# Substitutions in a minibinder against ImmR

The target is the HTH-type transcriptional regulator ImmR from Bacillota.

Target sequence: MKFSERIRILRKERGITQKETAAGLGIGYRAYQCYELNQRYPDIHGLINIANFFGVSLDYLVGLSDVRERQ

Starting binder sequence: QLMTKKQMIDELRRRYPDNADFAQILIDIIKNQDTDRQAQEFFDTIVPHFAKYVLRAALASGDEAKKAAAKANQ

Structure prediction before any mutation:
Amino acid sequence: MKFSERIRILRKERGITQKETAAGLGIGYRAYQCYELNQRYPDIHGLINIANFFGVSLDYLVGLSDVRERQ
Amino acid sequence: QLMTKKQMIDELRRRYPDNADFAQILIDIIKNQDTDRQAQEFFDTIVPHFAKYVLRAALASGDEAKKAAAKANQ
């Protein structure tokens, strides 16, 4: 399962919209849309910001693990 | 010490020869960075973070081969 699919699942689990997620991340709505559409990939700062927002490990986000627990 | 993306990709392939799928995930991320500087920040920050999991997986693969040989004890 790739990054774009994982963040879509995490967002839907929280019951929030793409606009609400973008606001919570402090990024533009179009930038967030591009992430969910697999049209762009964040830089390292953006990836860490997303991991912190959803409370999940970087390994989970990049598709290396199914374990969401940090560290 | 700024590396080019090509240098980072070559190093990832060299570093993880037994984890080609893992290396390819990191390589794809490096390729998708807009600049060598952004790619370098990713390489310096996240690659060491993942190195412990890749090393652990590589050790487990060797350990699984040893476990298979030693499974006569199970």

Every structure here, and every verdict on whether binding rises, falls or holds steady, is computed rather than measured.

## Round 1: Y53L

The starting design is the first baseline, and its placement on ImmR is too uncertain to assign contacts. What happens when its Y53, in helix 3, becomes leucine?

Result: The variant ranks lower and is set aside. It has no reliable placement either, so contacts cannot explain the drop.

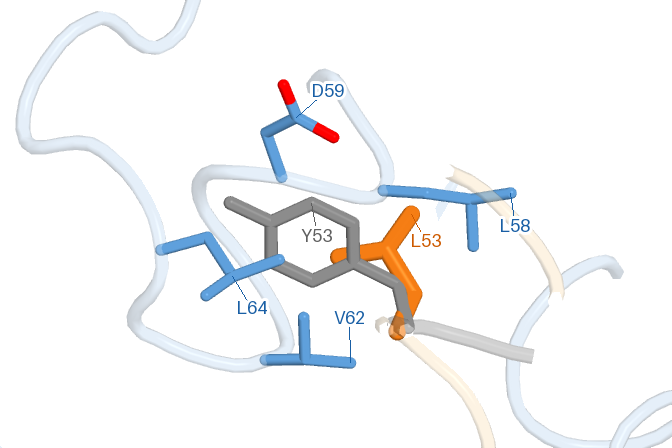
Y53L near target L58, D59, V62 and L64, with the old binder overlaid on the new pose, the old side chain gray, the new one orange and target residues blue. These views use one predicted model apiece and draw its polar contacts as dashes; only those that persist from model to model count as bonds in the text.

## Round 2: Q33M

Binder Q33 is a polar loop residue with no assignable partner. How does nonpolar methionine compare?

Result: Q33M is predicted to weaken binding, so glutamine stays. The binder's position remains unresolved.

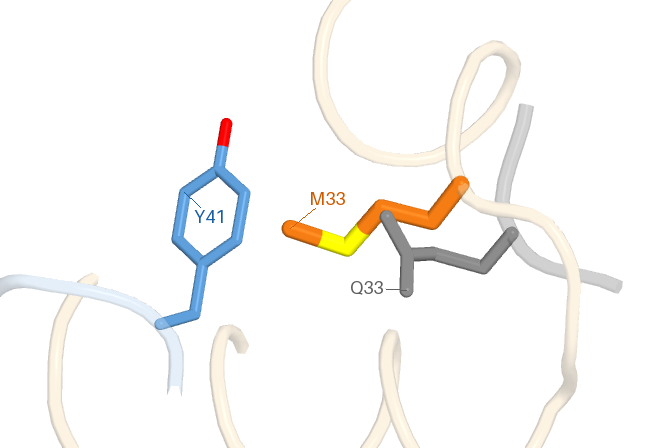
Q33M near target Y41, with the old binder overlaid on the new pose.

## Round 3: I29T and E41Y

What if binder I29 in helix 2 becomes a small, polar threonine, while E41 in helix 3 becomes an aromatic tyrosine?

Result: The pair ranks lower and is dropped. Neither complex is dependable, and the effects of the two substitutions cannot be separated.

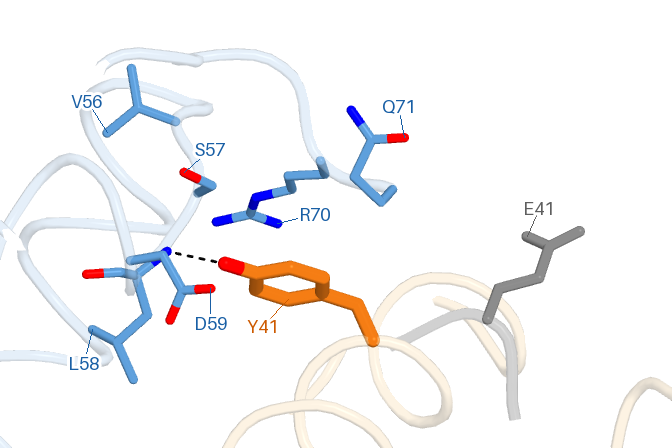
E41Y with target V56, S57, L58, D59, R70 and Q71, the old binder overlaid on the new pose.

## Round 4: E41G

How does the binder fare when glycine removes the side chain of E41?

Result: It ranks below the baseline, again without a clear placement. Glycine tends to destabilize helices, which may contribute.

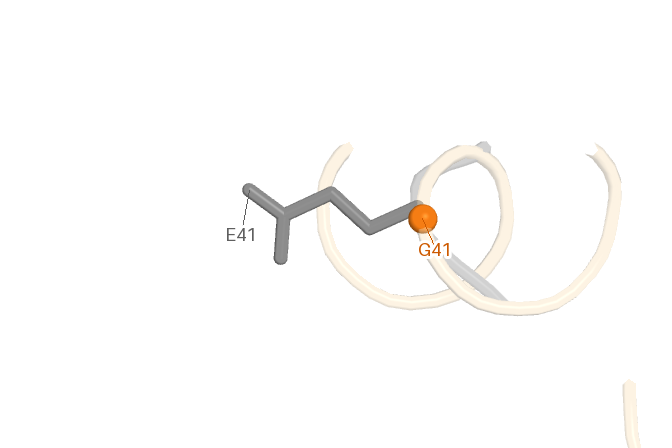
E41G, with no target residue close enough to draw.

## Round 5: D34S

Binder D34 carries a negative charge in the loop between helices 2 and 3. What does neutral serine do there?

Result: Predicted binding weakens, and the starting design remains the baseline. There are no trustworthy contacts to suggest why.

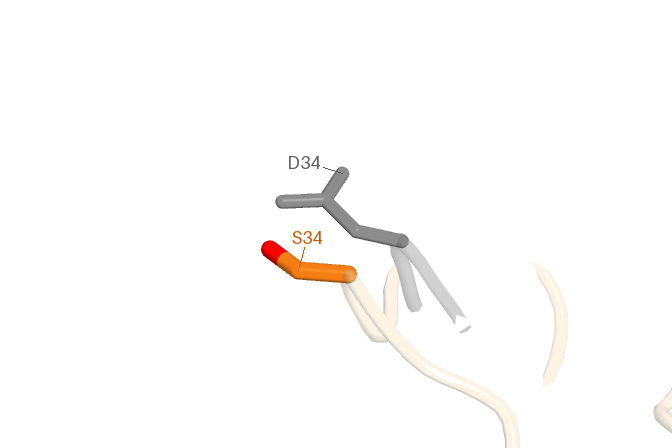
D34S, with no target residue near enough to show.

## Round 6: L26I

Binder L26, in helix 2, also has no assignable contacts. What follows from swapping it for its isomer, isoleucine?

Result: L26I ranks far higher and becomes the baseline. The binder now takes a well-defined position, with I26 against target L64. Isoleucine branches closer to the backbone, and that shape may fit this hydrophobic spot better.

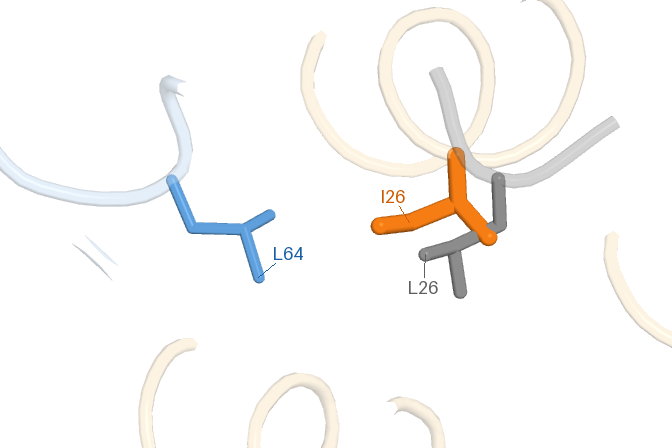
L26I beside target L64.

## Round 7: E41I and Y53L

In this baseline, binder E41 hydrogen-bonds to target H45, and binder Y53 rests on target L64 and S65. What if they become isoleucine and leucine, respectively?

Result: The pair is predicted to weaken binding greatly and is not kept. The defined placement disappears. Isoleucine cannot make the hydrogen bond to H45, although this round alone cannot divide the blame.

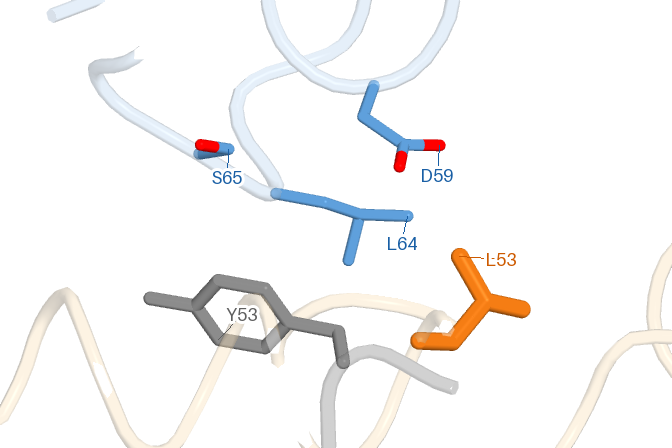
Y53L overlaid on the earlier pose, with target D59, L64 and S65.

## Round 8: F42Y

Binder F42, in helix 3, sits against target I44 and L47. What does adding a hydroxyl to its ring do?

Result: The variant ranks far lower, so phenylalanine stays. The complex becomes uncertain, plausibly because a polar hydroxyl is costly to bury among hydrophobic side chains.

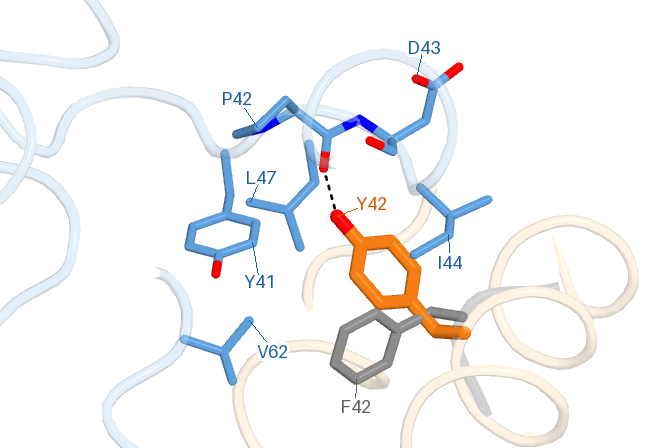
F42Y with target Y41, P42, D43, I44, L47 and V62.

## Round 9: E41S and I46F

Along binder helix 3, E41 bonds to target H45 and I46 contacts target L58 and L64. How do serine at 41 and phenylalanine at 46 compare?

Result: Predicted binding weakens sharply, and both are discarded. No reliable arrangement remains. Serine may be too short to reach H45, or phenylalanine too bulky for the leucine patch.

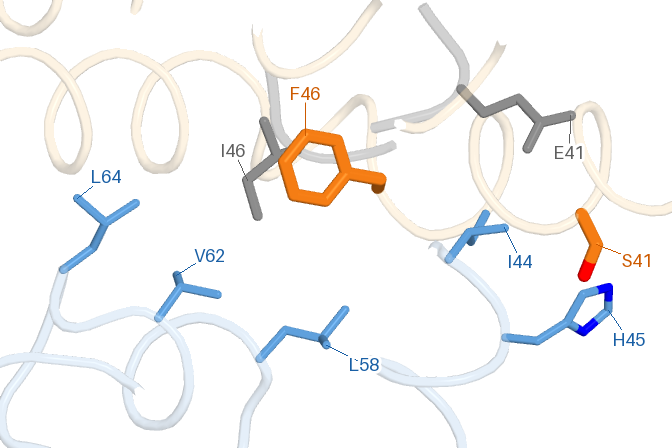
I46F and E41S with target I44, H45, L58, V62 and L64.

## Round 10: E41K

What happens when lysine reverses the charge of binder E41, the partner of target H45?

Result: E41K ranks far lower, leaving the baseline unchanged. The binder loses its clear position. Glutamate can accept a hydrogen bond from histidine and charged lysine cannot, which is a likely part of the cost.

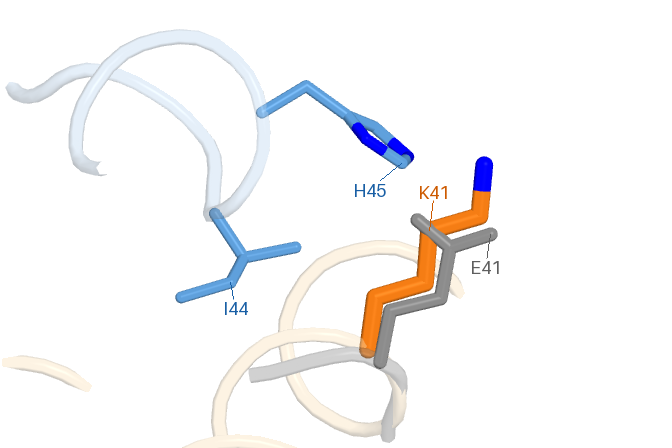
E41K overlaid on the earlier pose, with target I44 and H45.

## Round 11: Y53L

Binder Y53 lies against target L64 and S65. How does leucine fare as the only substitution in the L26I baseline?

Result: It is predicted to weaken binding greatly, and tyrosine is retained. The placement turns uncertain, suggesting that this version of the binder leans on the larger side chain to stay seated.

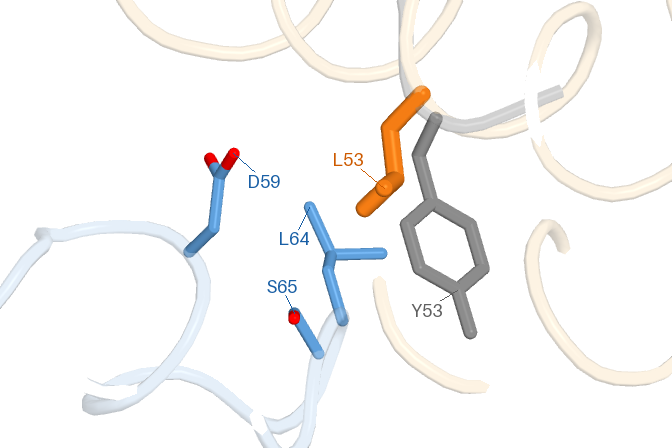
Y53L laid onto the earlier pose, beside target D59, L64 and S65.

## Round 12: N32S and H49I

Binder N32, in helix 2, touches target Y41, while binder H49, in helix 3, rests on target D59 and hydrogen-bonds to it. What if they become serine and isoleucine, respectively?

Result: The pair ranks higher and is carried forward. S32 only grazes target Y41, and I49 only brushes target D59 and L64. Binder I46 gains target I44 but loses L64, and binder I25 loses target G63. These mostly lighter contacts do not explain the gain, and neither substitution can be credited alone.

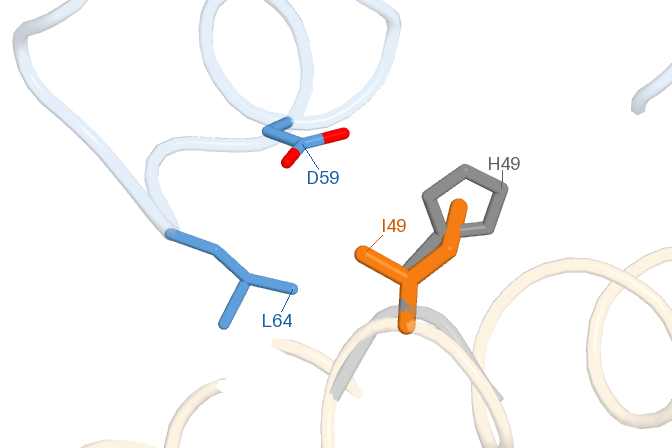
H49I beside target D59 and L64.

## Round 13: Q33F

From its loop, binder Q33 hydrogen-bonds to the backbone of target P42. What does phenylalanine do in its place?

Result: The design ranks far lower and is dropped. It cannot be positioned with confidence. The ring has no way to replace the amide's hydrogen bond, and since methionine also ranks lower, this position probably favors a polar side chain.

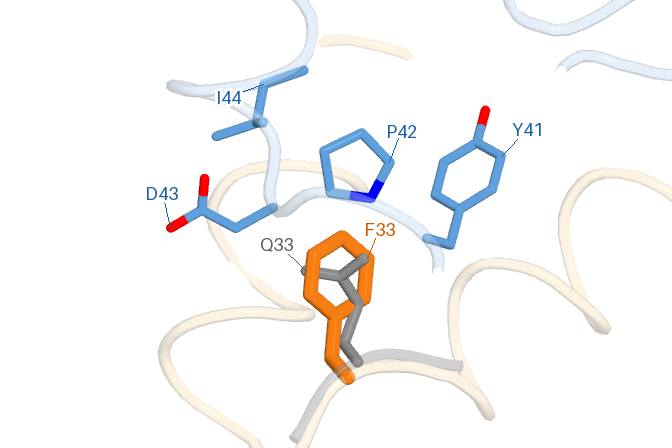
Q33F overlaid on the earlier pose, with target Y41, P42, D43 and I44.

## Round 14: F22K

Binder F22, in helix 2, leans on target L64. How does a flexible, charged lysine compare?

Result: F22K is predicted to strengthen binding greatly and joins the baseline. K22 keeps the L64 contact and hydrogen-bonds to the backbone of target G63 and L64. Binder S32 and I49 settle against target Y41 and D59, respectively, and binder I46 trades target I44 for L64. Lysine probably suits the site because its hydrocarbon stem covers the leucine while its amino group reaches the loop's carbonyls.

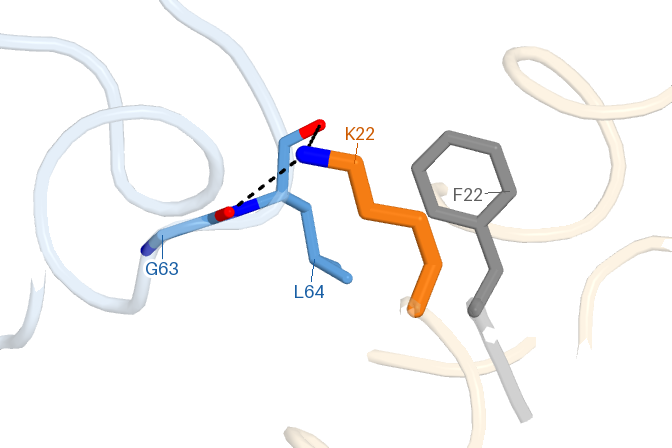
F22K beside target G63 and L64.

## Round 15: I25K

One turn along helix 2, binder I25 also contacts target L64. What does lysine do here?

Result: This variant ranks lower, so isoleucine stays. K25 touches target G63 and hydrogen-bonds to its backbone but gives up L64, while binder I46 gains target V62. The new bond apparently does not repay the lost hydrophobic contact.

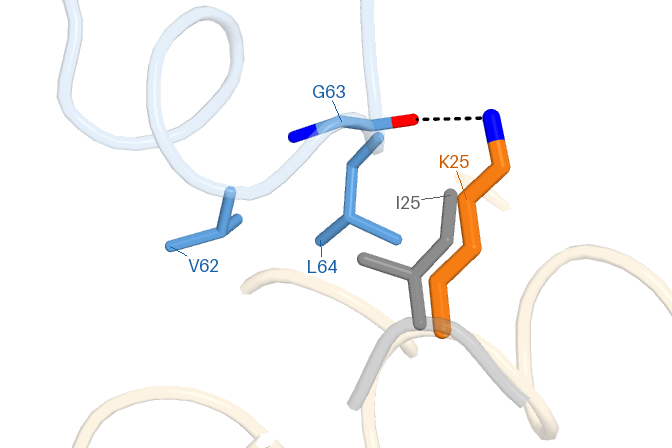
I25K with target V62, G63 and L64.

## Round 16: T45I and I49R

In binder helix 3, T45 meets target I44 and I49 meets target D59. What comes of isoleucine at 45 and arginine at 49?

Result: Predicted binding is essentially unchanged, and the baseline stands. I45 still contacts I44, and R49 lies against D59 and forms a salt bridge with it, but binder I46 loses target L64. That loss, or the cost of stripping water from the charges, may offset the bridge.

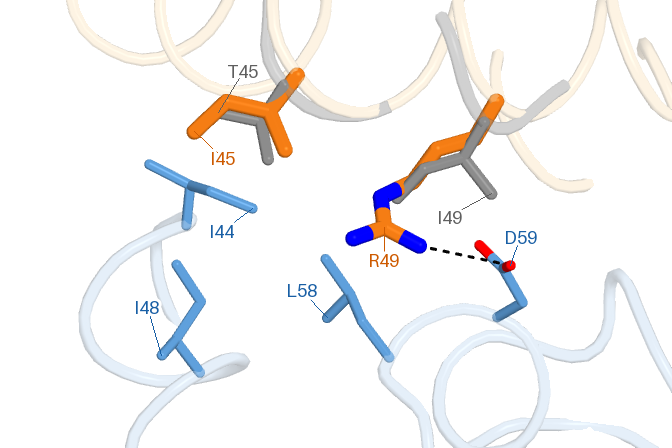
I49R and T45I with target I44, I48, L58 and D59.

## Round 17: T45M and I46W

Binder T45 touches target I44, and its neighbor I46 touches target L58 and L64. What if they grow to methionine and tryptophan, respectively?

Result: The pair ranks far lower and is rejected. M45 keeps I44, while W46 keeps L64 but loses L58. The binder's hydrogen bonds from K22 to target G63 and from E41 to target H45 vanish, as does its I49 contact with target D59. Instead, binder E41 meets target I44, and binder F42 meets target Y41 and D43. The added bulk seems to shift the interface, though neither substitution is tested alone.

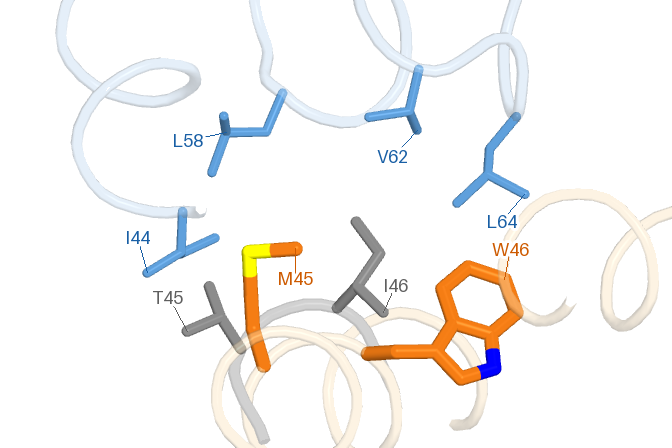
I46W and T45M with target I44, L58, V62 and L64.

## Round 18: K66A

Binder K66, in helix 4, has no consistent contact with ImmR. What does trimming it to alanine do?

Result: The design ranks about level with the baseline, which is kept. Alanine makes no lasting contact either, so the position probably matters little to the interface.

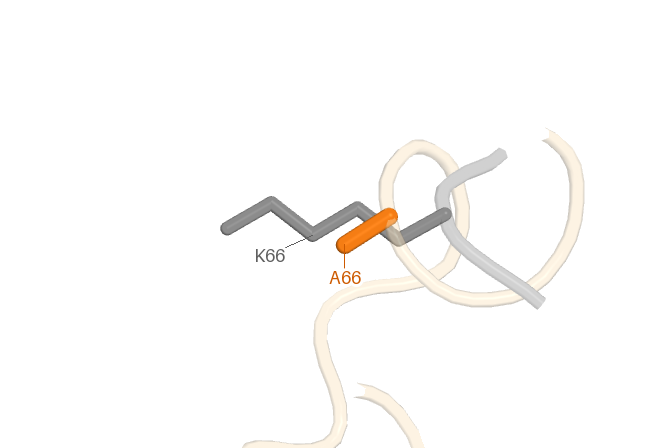
K66A, with no target residue close enough to draw.

## Round 19: Y53L

In the present baseline, binder Y53 only skims target L64. How does leucine compare in this setting?

Result: Y53L is predicted to strengthen binding and is adopted. L53 nestles against target D59, L64 and S65. The same substitution ranks lower in round 1 and far lower in round 11, so its value depends on context. The intervening N32S, H49I and F22K may reseat the binder so that leucine fits where tyrosine has lost most of its contact.

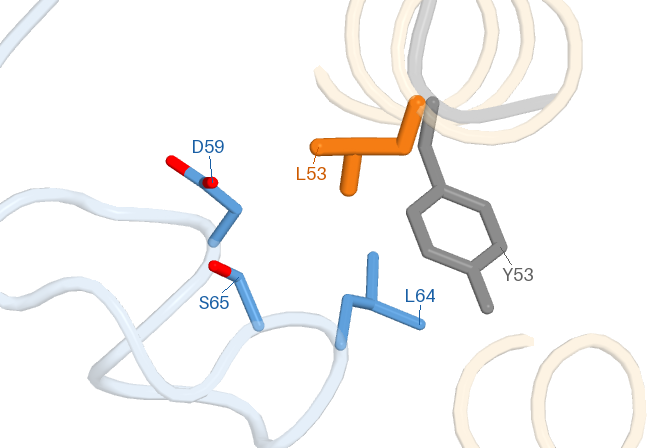
Y53L beside target D59, L64 and S65.

## The highest-ranked design

The best design carries F22K, L26I, N32S, H49I and Y53L. It ranks far higher than the start, and its interface is predicted with confidence.

Final sequence: QLMTKKQMIDELRRRYPDNADKAQIIIDIIKSQDTDRQAQEFFDTIVPIFAKLVLRAALASGDEAKKAAAKANQ

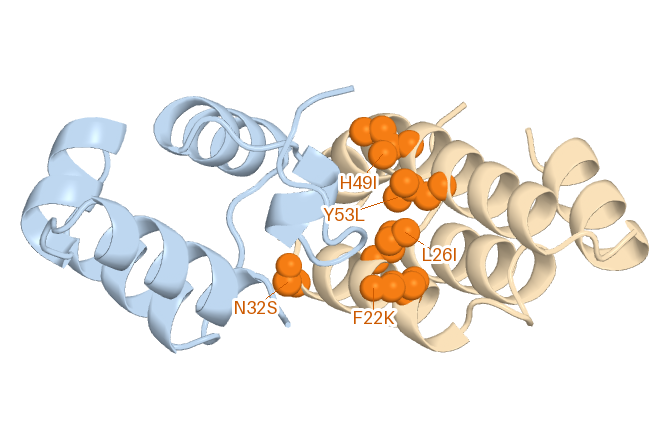
The whole final complex, with the target pale blue, the binder pale orange and the side chains that differ from the start as orange spheres.

## What does ImmR want from a binder?

The predictions favor hydrophobic cover for target L64, supplied by binder I25, I26, I46, F50, L53 and the stem of K22. Nearby, binder F42 covers target I44 and L47, binder T45 meets target I44, binder I46 reaches target L58, and binder I29 spans target Y41 and V62. Shape matters: isoleucine is preferred to leucine at 26, and phenylalanine to tyrosine at 42.

Around this core, they favor polar side chains that can hydrogen-bond: binder K22 to the target G63 backbone, binder Q33 to the target P42 backbone, and binder E41 to target H45. A hydrogen bond or salt bridge from binder position 49 to target D59 appears optional.

They disfavor lysine at binder positions 25 and 41, nonpolar replacements at 33, and probably large aromatics at 46, although those appear only in paired substitutions. Leucine at 53 is favored only with the other retained substitutions in place, so that position is best judged together with its surroundings.